User: I have a 91-residue minibinder for a DUF3221 domain-containing protein from Paenibacillaceae. How does it sit?

Target: MRKITRLLCISALIMVSGCSIDNNYISFDPSKIKVGDRVAGLILKSIDFDKETKTVNAYFEGEIEITGYYYSGRGVIFNTSEETQLPKSIYDGIHNNSFLLKHSPFFGDGDGMATIVINNYEIHTGETDLMNQAVFIRKVE

Starting design: SEEEIEKLAKKLVKIAKENGIDLPEDKAREALRQAIKNGINPEAVQRIVEVYEDLKNRGDDDDDDDKKAERLYFKLMAVIVKLRWQILKQQ

Structure prediction before any mutation:
């Protein structure tokens, strides 16, 4: 019985490994994620999580190319689709895939579509006045 | 509820118009439903709208109120821009 159970577990593990879907996680649990973990190809550099208020302030490193819709008002807001590979918390509440684009070249340009490279993506959700933000690196032509 | 979504959409359309963005109300409502399905918390958005409107209606010169109103403005505009883009993609 014990030997047969061990063999079955080994066989099941091999099948699961061969058929496992490595979901490209863009969603993370702030109570379980660790510094150095990769989400949507970006690396978590620091995180503050307040479990009582479900407040997340997470800072990522890495460049990523995104396509989206920008609006230039008092600042530049960039919005991507849900299919875009940007991290989000399971507690994200009001601005999924939207962020303030720092150092933007789009000031005064109204609105439009663009493909850009960003760095230093930040997630801010819950009881915080901050919104998501990222640093503009370059346009993709 | 549907009634709450309709009321929230009307408030977002009004704020958008004050900022030069026209959102047809029926299309904004549908875009808001889709955004909620995709994980936007409508109660959180409603709370932000209420605080933002209260700060505007007080009209005081408190620097802290002005800074908070500006931060809430950006959060609301992120929602509004998302709705506008969803509407534009359907045209």
């Amino acid at each position: 019985m014990r030997k047969i159970t061990r063999l079955l577990c080994i066989s099941a593990l091999i099948m699961v490994s061969g058929c496992s879907i490595d979901n490209n996680y863009i969603s993370f649990d702030p109570s379980k994620i660790k510094v150095g973990d990769r989400v949507a190809g970006l690396i978590l550099k620091s995180i503050d999580f307040d479990k009582e208020t479900k407040t997340v302030n997470a800072y990522f490193e890495g460049e990523i190319e995104i396509t989206g819709y920008y609006y230039s008002g008092r600042g530049v807001i960039f919005n991507t689709s849900e299919e875009t590979q940007l991290p989000k918390s399971i507690y994200d509440g009001i601005h999924n895939n939207s962020f303030l684009l720092k150092h933007s070249p789009f000031f005064g340009d109204g609105d439009g579509m663009a493909t850009i490279v960003i760095n230093n993506y930040e997630i801010h959700t819950g009881e915080t006045d901050l919104m998501n933000q990222a640093v503009f690196i370059r346009k993709v032509e | 509820s549907e009634e709450e979504i309709e009321k929230l959409a009307k408030k977002l359309v009004k704020i958008a118009k004050e900022n030069g963005i026209d959102l047809p109300e029926d299309k904004a409502r549908e875009a808001l439903r889709q955004a909620i399905k995709n994980g936007i918390n409508p109660e959180a958005v409603q709370r932000i709208v209420e605080v933002y409107e209260d700060l505007k209606n007080r009209g005081d010169d408190d620097d802290d109120d002005d800074k908070k109103a500006e931060r809430l403005y950006f959060k609301l505009m992120a929602v509004i821009v998302k709705l506008r883009w969803q509407i534009l993609k359907q045209q």

Model: Every structure and outcome here is a computational prediction, and none comes from an assay. The binder's fourth helix lies across the target's strands, touching Y69, Y71, N79 and L100, and reaches the target loop around D129. The binder loop containing I40 and N41 meets target G93 and I94.

User: The first candidate changes binder I to L at position 21 and K to S at 82. What happens?

Model: I21 rests on target Y71, and K82, in helix 4, hydrogen-bonds to target N79 and the N96 backbone. Predicted affinity rises sharply, making this the working design. L21 keeps the ring contact, S82 bonds to target N96, and binder A78 gains a backbone bond to target S98. A short polar side chain may let the helix settle better, though either mutation could be responsible.

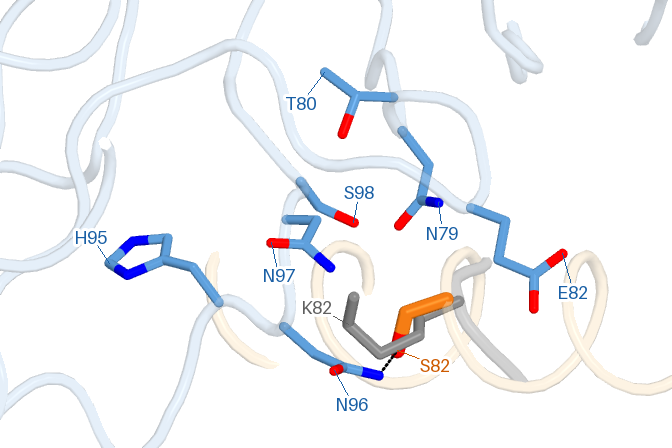
K to S at 82 near target N79 and N96, with the old side chain gray, the new orange and target residues blue. These views use one predicted model apiece and draw its polar contacts as dashes; the discussion ignores those that don't recur across predictions.

User: What about I to R at 40 with Y to E at 73?

Model: I40 lies against target I94 and N96, and Y73, in helix 4, against target R74. The candidate comes out far behind in the prediction. R40 forms a salt bridge with target D92, and E73 with target R74. However, R40 nears the positive target K88, and binder N41 loses its backbone bond to target G93. Repulsion and a disturbed loop may outweigh the new charge pairs.

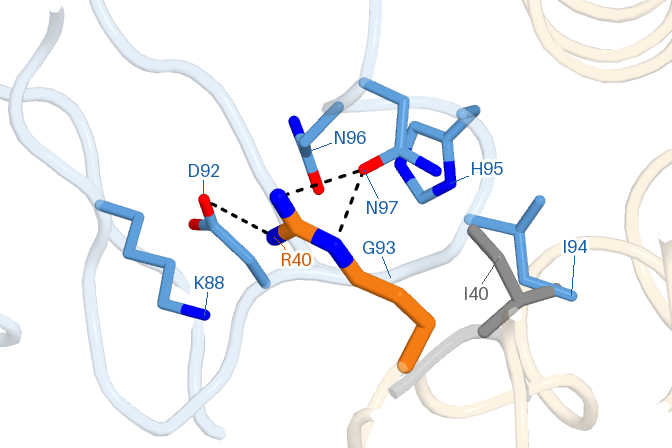
I to R at 40, beside target K88, D92 and I94.

User: And I to L at 40, with V to L at 45?

Model: I40 touches target I94 and N96, while V45, in helix 3, only grazes target G93 and I94. This is expected to be a weaker binder. L40 keeps I94 but loses N96, and L45 remains marginal. Side-chain shape may matter here as well as hydrophobicity.

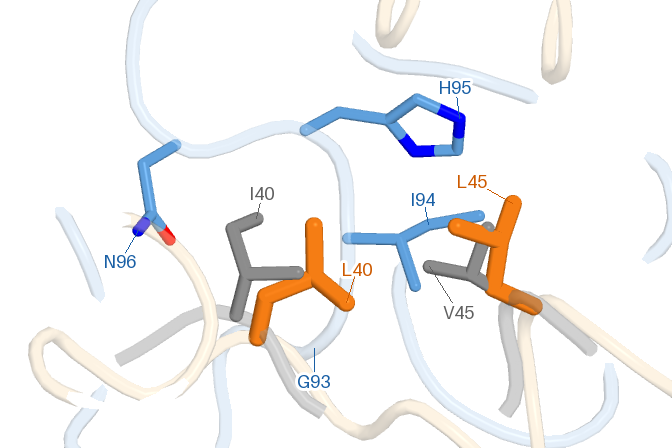
I to L at 40 and V to L at 45, near target I94 and N96.

User: Suppose I goes to R at 40 and A to R at 44.

Model: I40 has those same contacts, and A44, in helix 3, just brushes target I94. Predicted affinity falls. R44 reaches target I94, T125 and E127, forming a salt bridge with the last. R40 bonds to the I94 backbone but no longer nestles against that residue, so lost hydrophobic contact may be the cost.

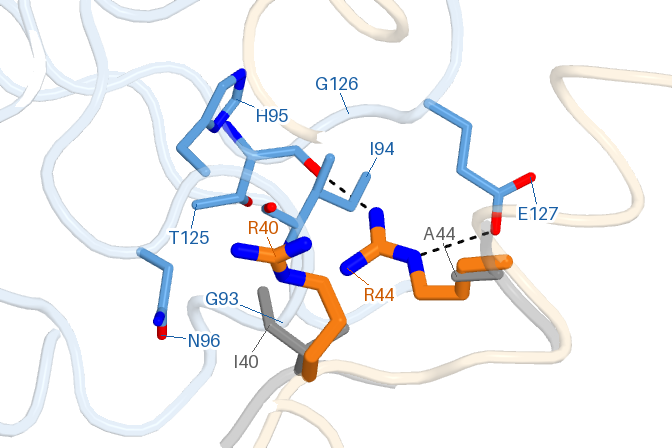
I to R at 40 and A to R at 44, with target I94, T125 and E127.

User: How about K to D at 75 and A to Q at 78?

Model: In helix 4, K75 bonds to the target T128 backbone and leans on M131, while A78 has its backbone bond to target S98. The pair is predicted to be very damaging. Q78 still engages S98, but D75 finds no lasting partner, and the binder's I40 and N41 lose target I94 and G93. Aspartate is probably too short to replace lysine, and its charge may sit poorly near target D129.

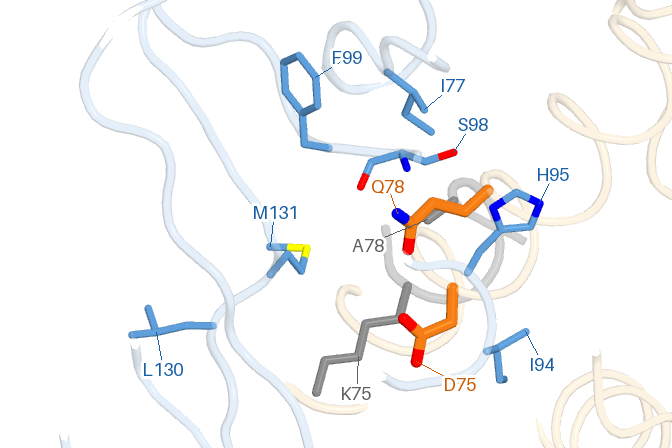
K to D at 75 and A to Q at 78, near target S98 and M131.

User: Next is A to R at 44, Y to E at 73 and L to I at 88.

Model: A44 skims target I94, Y73 lies on target R74, and L88, late in helix 4, meets target Y69. By the model, this candidate is much less likely to bind. R44 touches I94, E73 pairs with R74 and I88 retains Y69, but binder F74 loses target L100 and binder W85 loses target N79. Helix 4 may be seated less well.

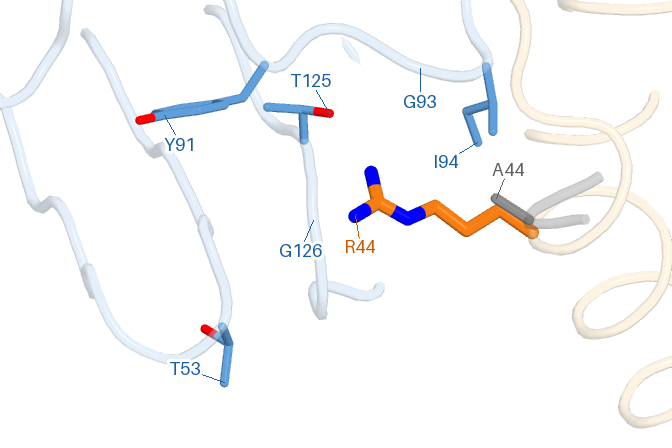
A to R at 44, near target G93 and I94.

User: What of N to K at 41, Y to E at 73 and F to T at 74?

Model: N41 bonds backbone to backbone with target G93, Y73 touches target R74, and F74 nestles among target R74, G75, L100 and M131. The candidate comes out behind in the prediction. K41 preserves the bond and E73 again forms its salt bridge, but T74 reaches only M131. Threonine probably cannot fill the space the aromatic ring occupies.

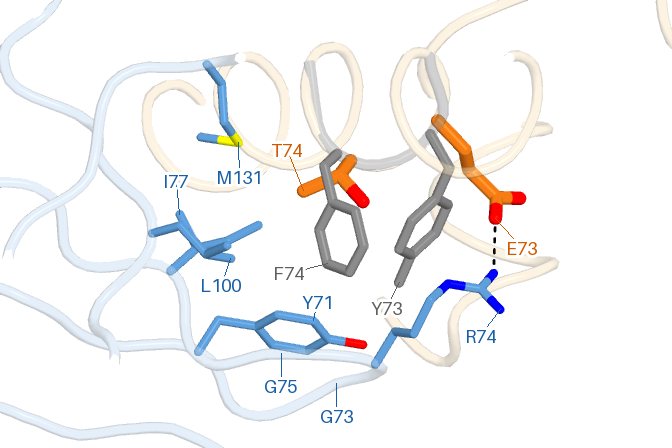
Y to E at 73 and F to T at 74, with target R74, L100 and M131.

User: Now take A to R at 44, R to K at 71 and W to S at 85.

Model: A44 is barely in reach of target I94. In helix 4, R71 forms a salt bridge with target D129, and W85 covers target Y69, N79 and M113. Predicted affinity rises, and all three mutations enter the working design. R44 rests on I94, K71 keeps the salt bridge, and S85 hydrogen-bonds to N79 while still touching Y69. Serine may suit this partly polar spot, but its share cannot be separated out.

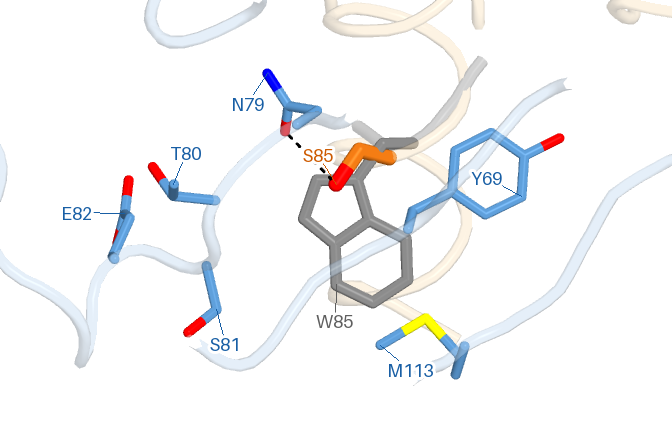
W to S at 85, beside target Y69, N79 and M113.

User: From there, what about L to Y at 21, K to I at 71 and R to Y at 84?

Model: L21 touches target Y71, K71 pairs with target D129, and R84, in helix 4, lies on target Y69. A much weaker binder is expected. Y21 adds a hydrogen bond to Y69 and Y84 keeps its contact, but I71 cannot form the salt bridge. Binder K75 and S82 also lose their bonds to target T128 and N96. These polar losses plausibly outweigh the gain.

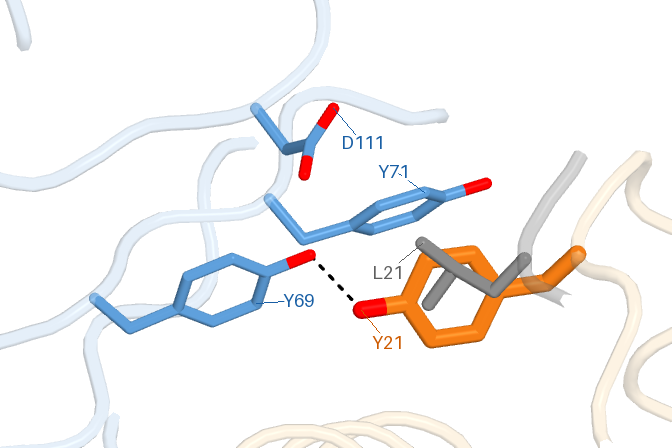
L to Y at 21, near target Y69 and Y71.

User: And N to Q at 41 with S to K at 85?

Model: N41 holds target G93 through its backbone, and S85 bonds to target N79. Predicted affinity falls steeply. Q41 keeps the backbone bond, whereas K85 abandons N79 for the target T80 backbone. Lysine may be too long to make serine's close contact.

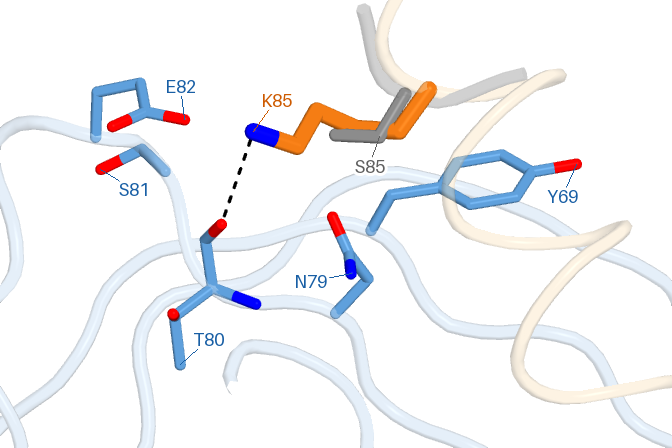
S to K at 85, with target Y69, N79 and T80.

User: What if N becomes L at 19 and L becomes F at 21?

Model: N19, in helix 1, makes a backbone hydrogen bond to target Y71, the residue L21 rests on. This candidate lands far behind in the prediction. F21 still touches the ring, but L19 hardly does, and the bond is gone. A bulkier pair may fit poorly around that tyrosine.

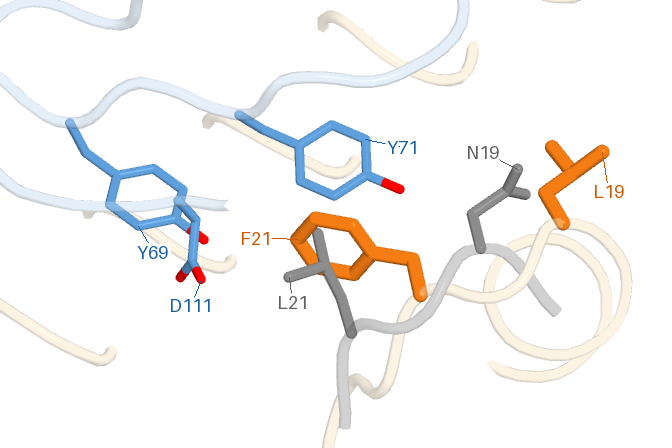
N to L at 19 and L to F at 21, around target Y71.

User: Consider L to M at 21, V to M at 79 and Q to N at 86.

Model: L21 meets target Y71. In helix 4, V79 sits against target I94 and Q86 grazes target N96. The model makes binding far less likely. M21 retains Y71, but M79 only skims I94, N86 has no stable contact, and the bond from binder N41 to target G93 disappears. Compact valine may fit this target loop better than flexible methionine.

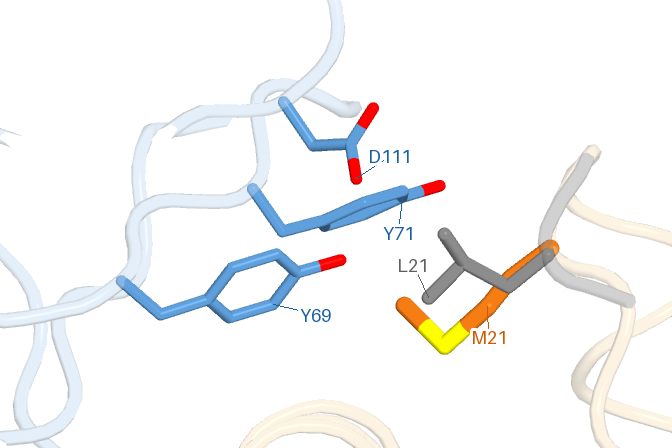
L to M at 21, near target Y69 and Y71.

User: How do N to Y at 19 and I to N at 40 fare?

Model: N19 bonds to target Y71, and I40 lies on target I94 and N96. Together the mutations are predicted to be highly damaging. Y19 keeps the backbone bond. N40 touches target G93 and I94 but loses N96, while binder N41 loses its G93 bond and binder R44 leaves I94. Isoleucine probably helps hold this region in place.

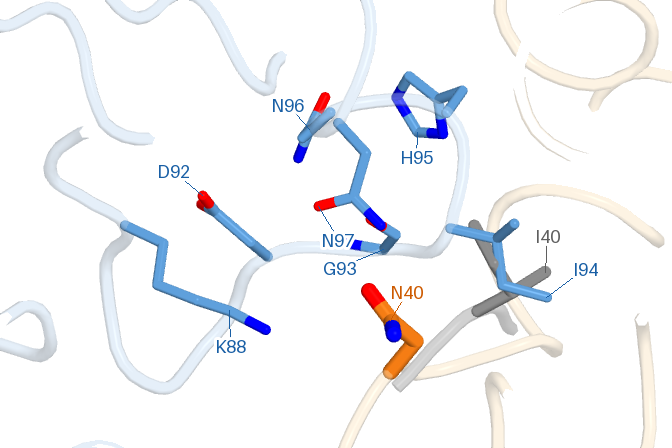
I to N at 40, among target G93, I94 and N96.

User: Then A to L at 35, L to R at 88 and K to R at 89?

Model: A35, in helix 2, brushes target N96. L88 touches target Y69, and K89 is just within reach of target S81 and E83. Predicted affinity falls. L35 now presses on N96, R88 adds target M113, and R89 bonds to the S81 backbone. Binder S82, however, switches from target N96 to N79, so the larger leucine may be displacing it.

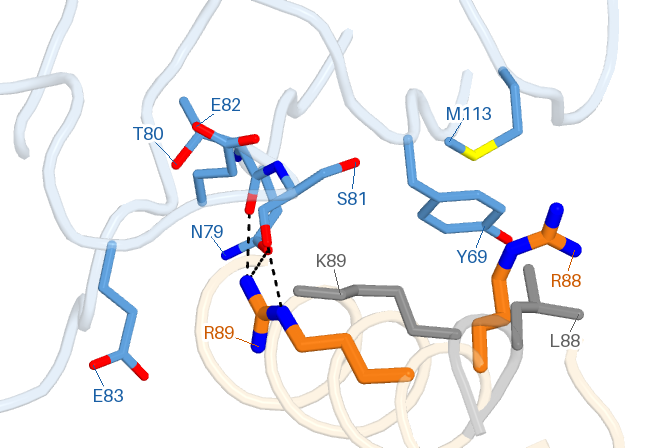
L to R at 88 and K to R at 89, near target Y69, S81 and M113.

User: What about S to A at 82 and L to K at 88?

Model: S82 hydrogen-bonds to target N96, and L88 lies on target Y69. The candidate is less likely to bind, by the model. Both new residues touch the same partners, but alanine has no hydroxyl for the bond. That loss may explain the result, as may placing a charge where leucine meets the ring.

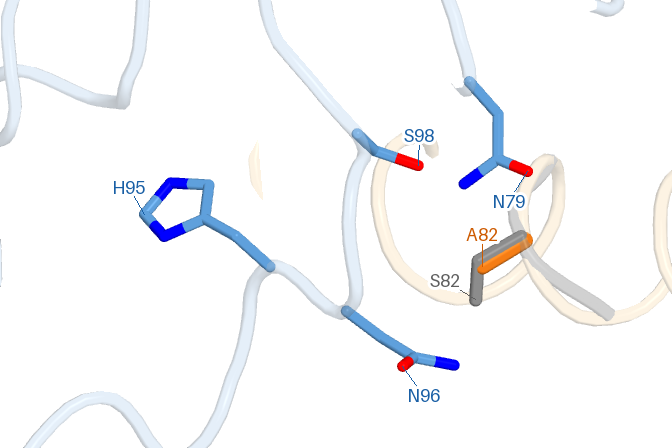
S to A at 82, beside target N96.

User: And S to Q at 82 with L to M at 88?

Model: The old contacts are again target N96 for S82 and target Y69 for L88. This one comes out behind in the prediction. M88 adds target M113, and Q82 bonds to the target backbone at N96 and N97, but binder I40 loses N96. The longer glutamine may shift the target loop's fit.

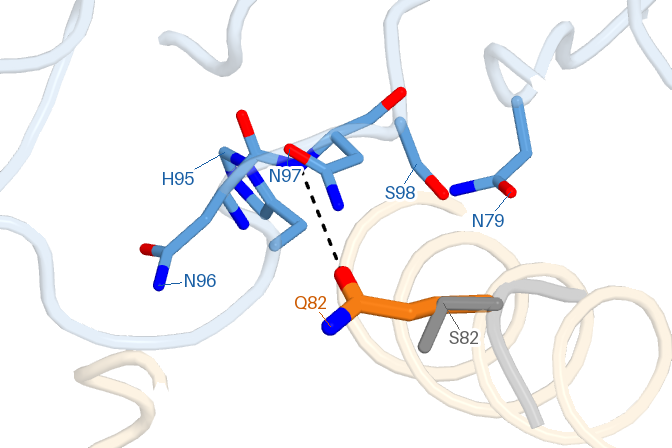
S to Q at 82, with target N96 and N97.

User: What happens with N to L at 41, K to I at 71 and A to D at 78?

Model: N41 bonds to target G93, K71 pairs with target D129, and A78 touches target H95 and bonds to S98. A weaker binder is expected. D78 bonds to S98 and reaches target M131, but L41 loses steady contact and I71 trades the salt bridge for contact with target T128 and L130. Losing those polar anchors is a plausible cause.

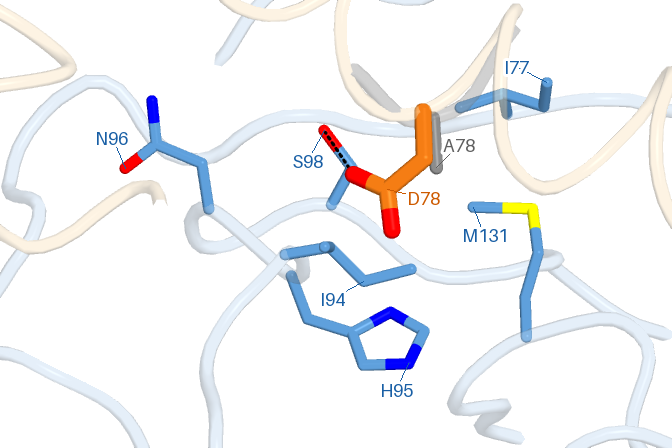
A to D at 78, near target H95, S98 and M131.

User: Which design is best overall, and what does this target want?

Model: The best is the working design with L21, R44, K71, S82 and S85. It comes out far ahead of the start in the prediction, with a confidently modelled interface.

Final design: SEEEIEKLAKKLVKIAKENGLDLPEDKAREALRQAIKNGINPERVQRIVEVYEDLKNRGDDDDDDDKKAEKLYFKLMAVIVSLRSQILKQQ

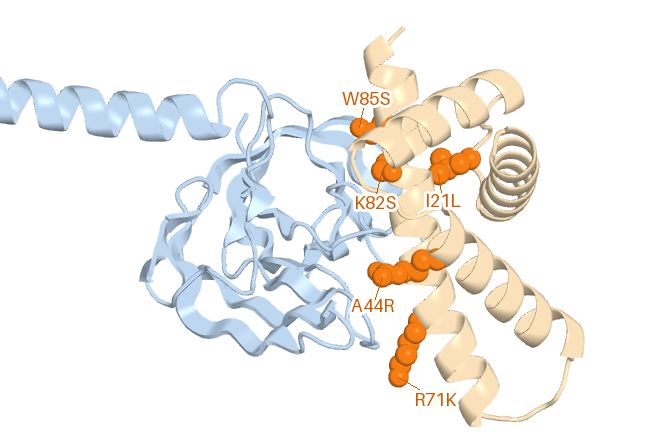
The final complex, with the target pale blue, the binder pale orange and side chains that differ from the start as orange spheres.

The mutations all come in groups, so preferences at single positions are inferences. Along binder helix 4, the predictions favor a positive residue at 71 for target D129, aromatics at 73 and 74 against target R74 and L100, and lysine at 75 reaching the target T128 backbone. They favor small side chains at 78, 82 and 85, with the serines bonding to target N96 and N79.

Binder I40, R44, I48 and V79 surround target I94, while N41 holds the target G93 backbone. Binder N19 and L21 suit target Y71, and L88 suits target Y69.

The predictions argue against replacing I40, adding bulk at 21, lengthening the serines, or putting acidic residues at 73 or 75. New salt bridges or extra contacts do not generally make up for disturbing the existing fit.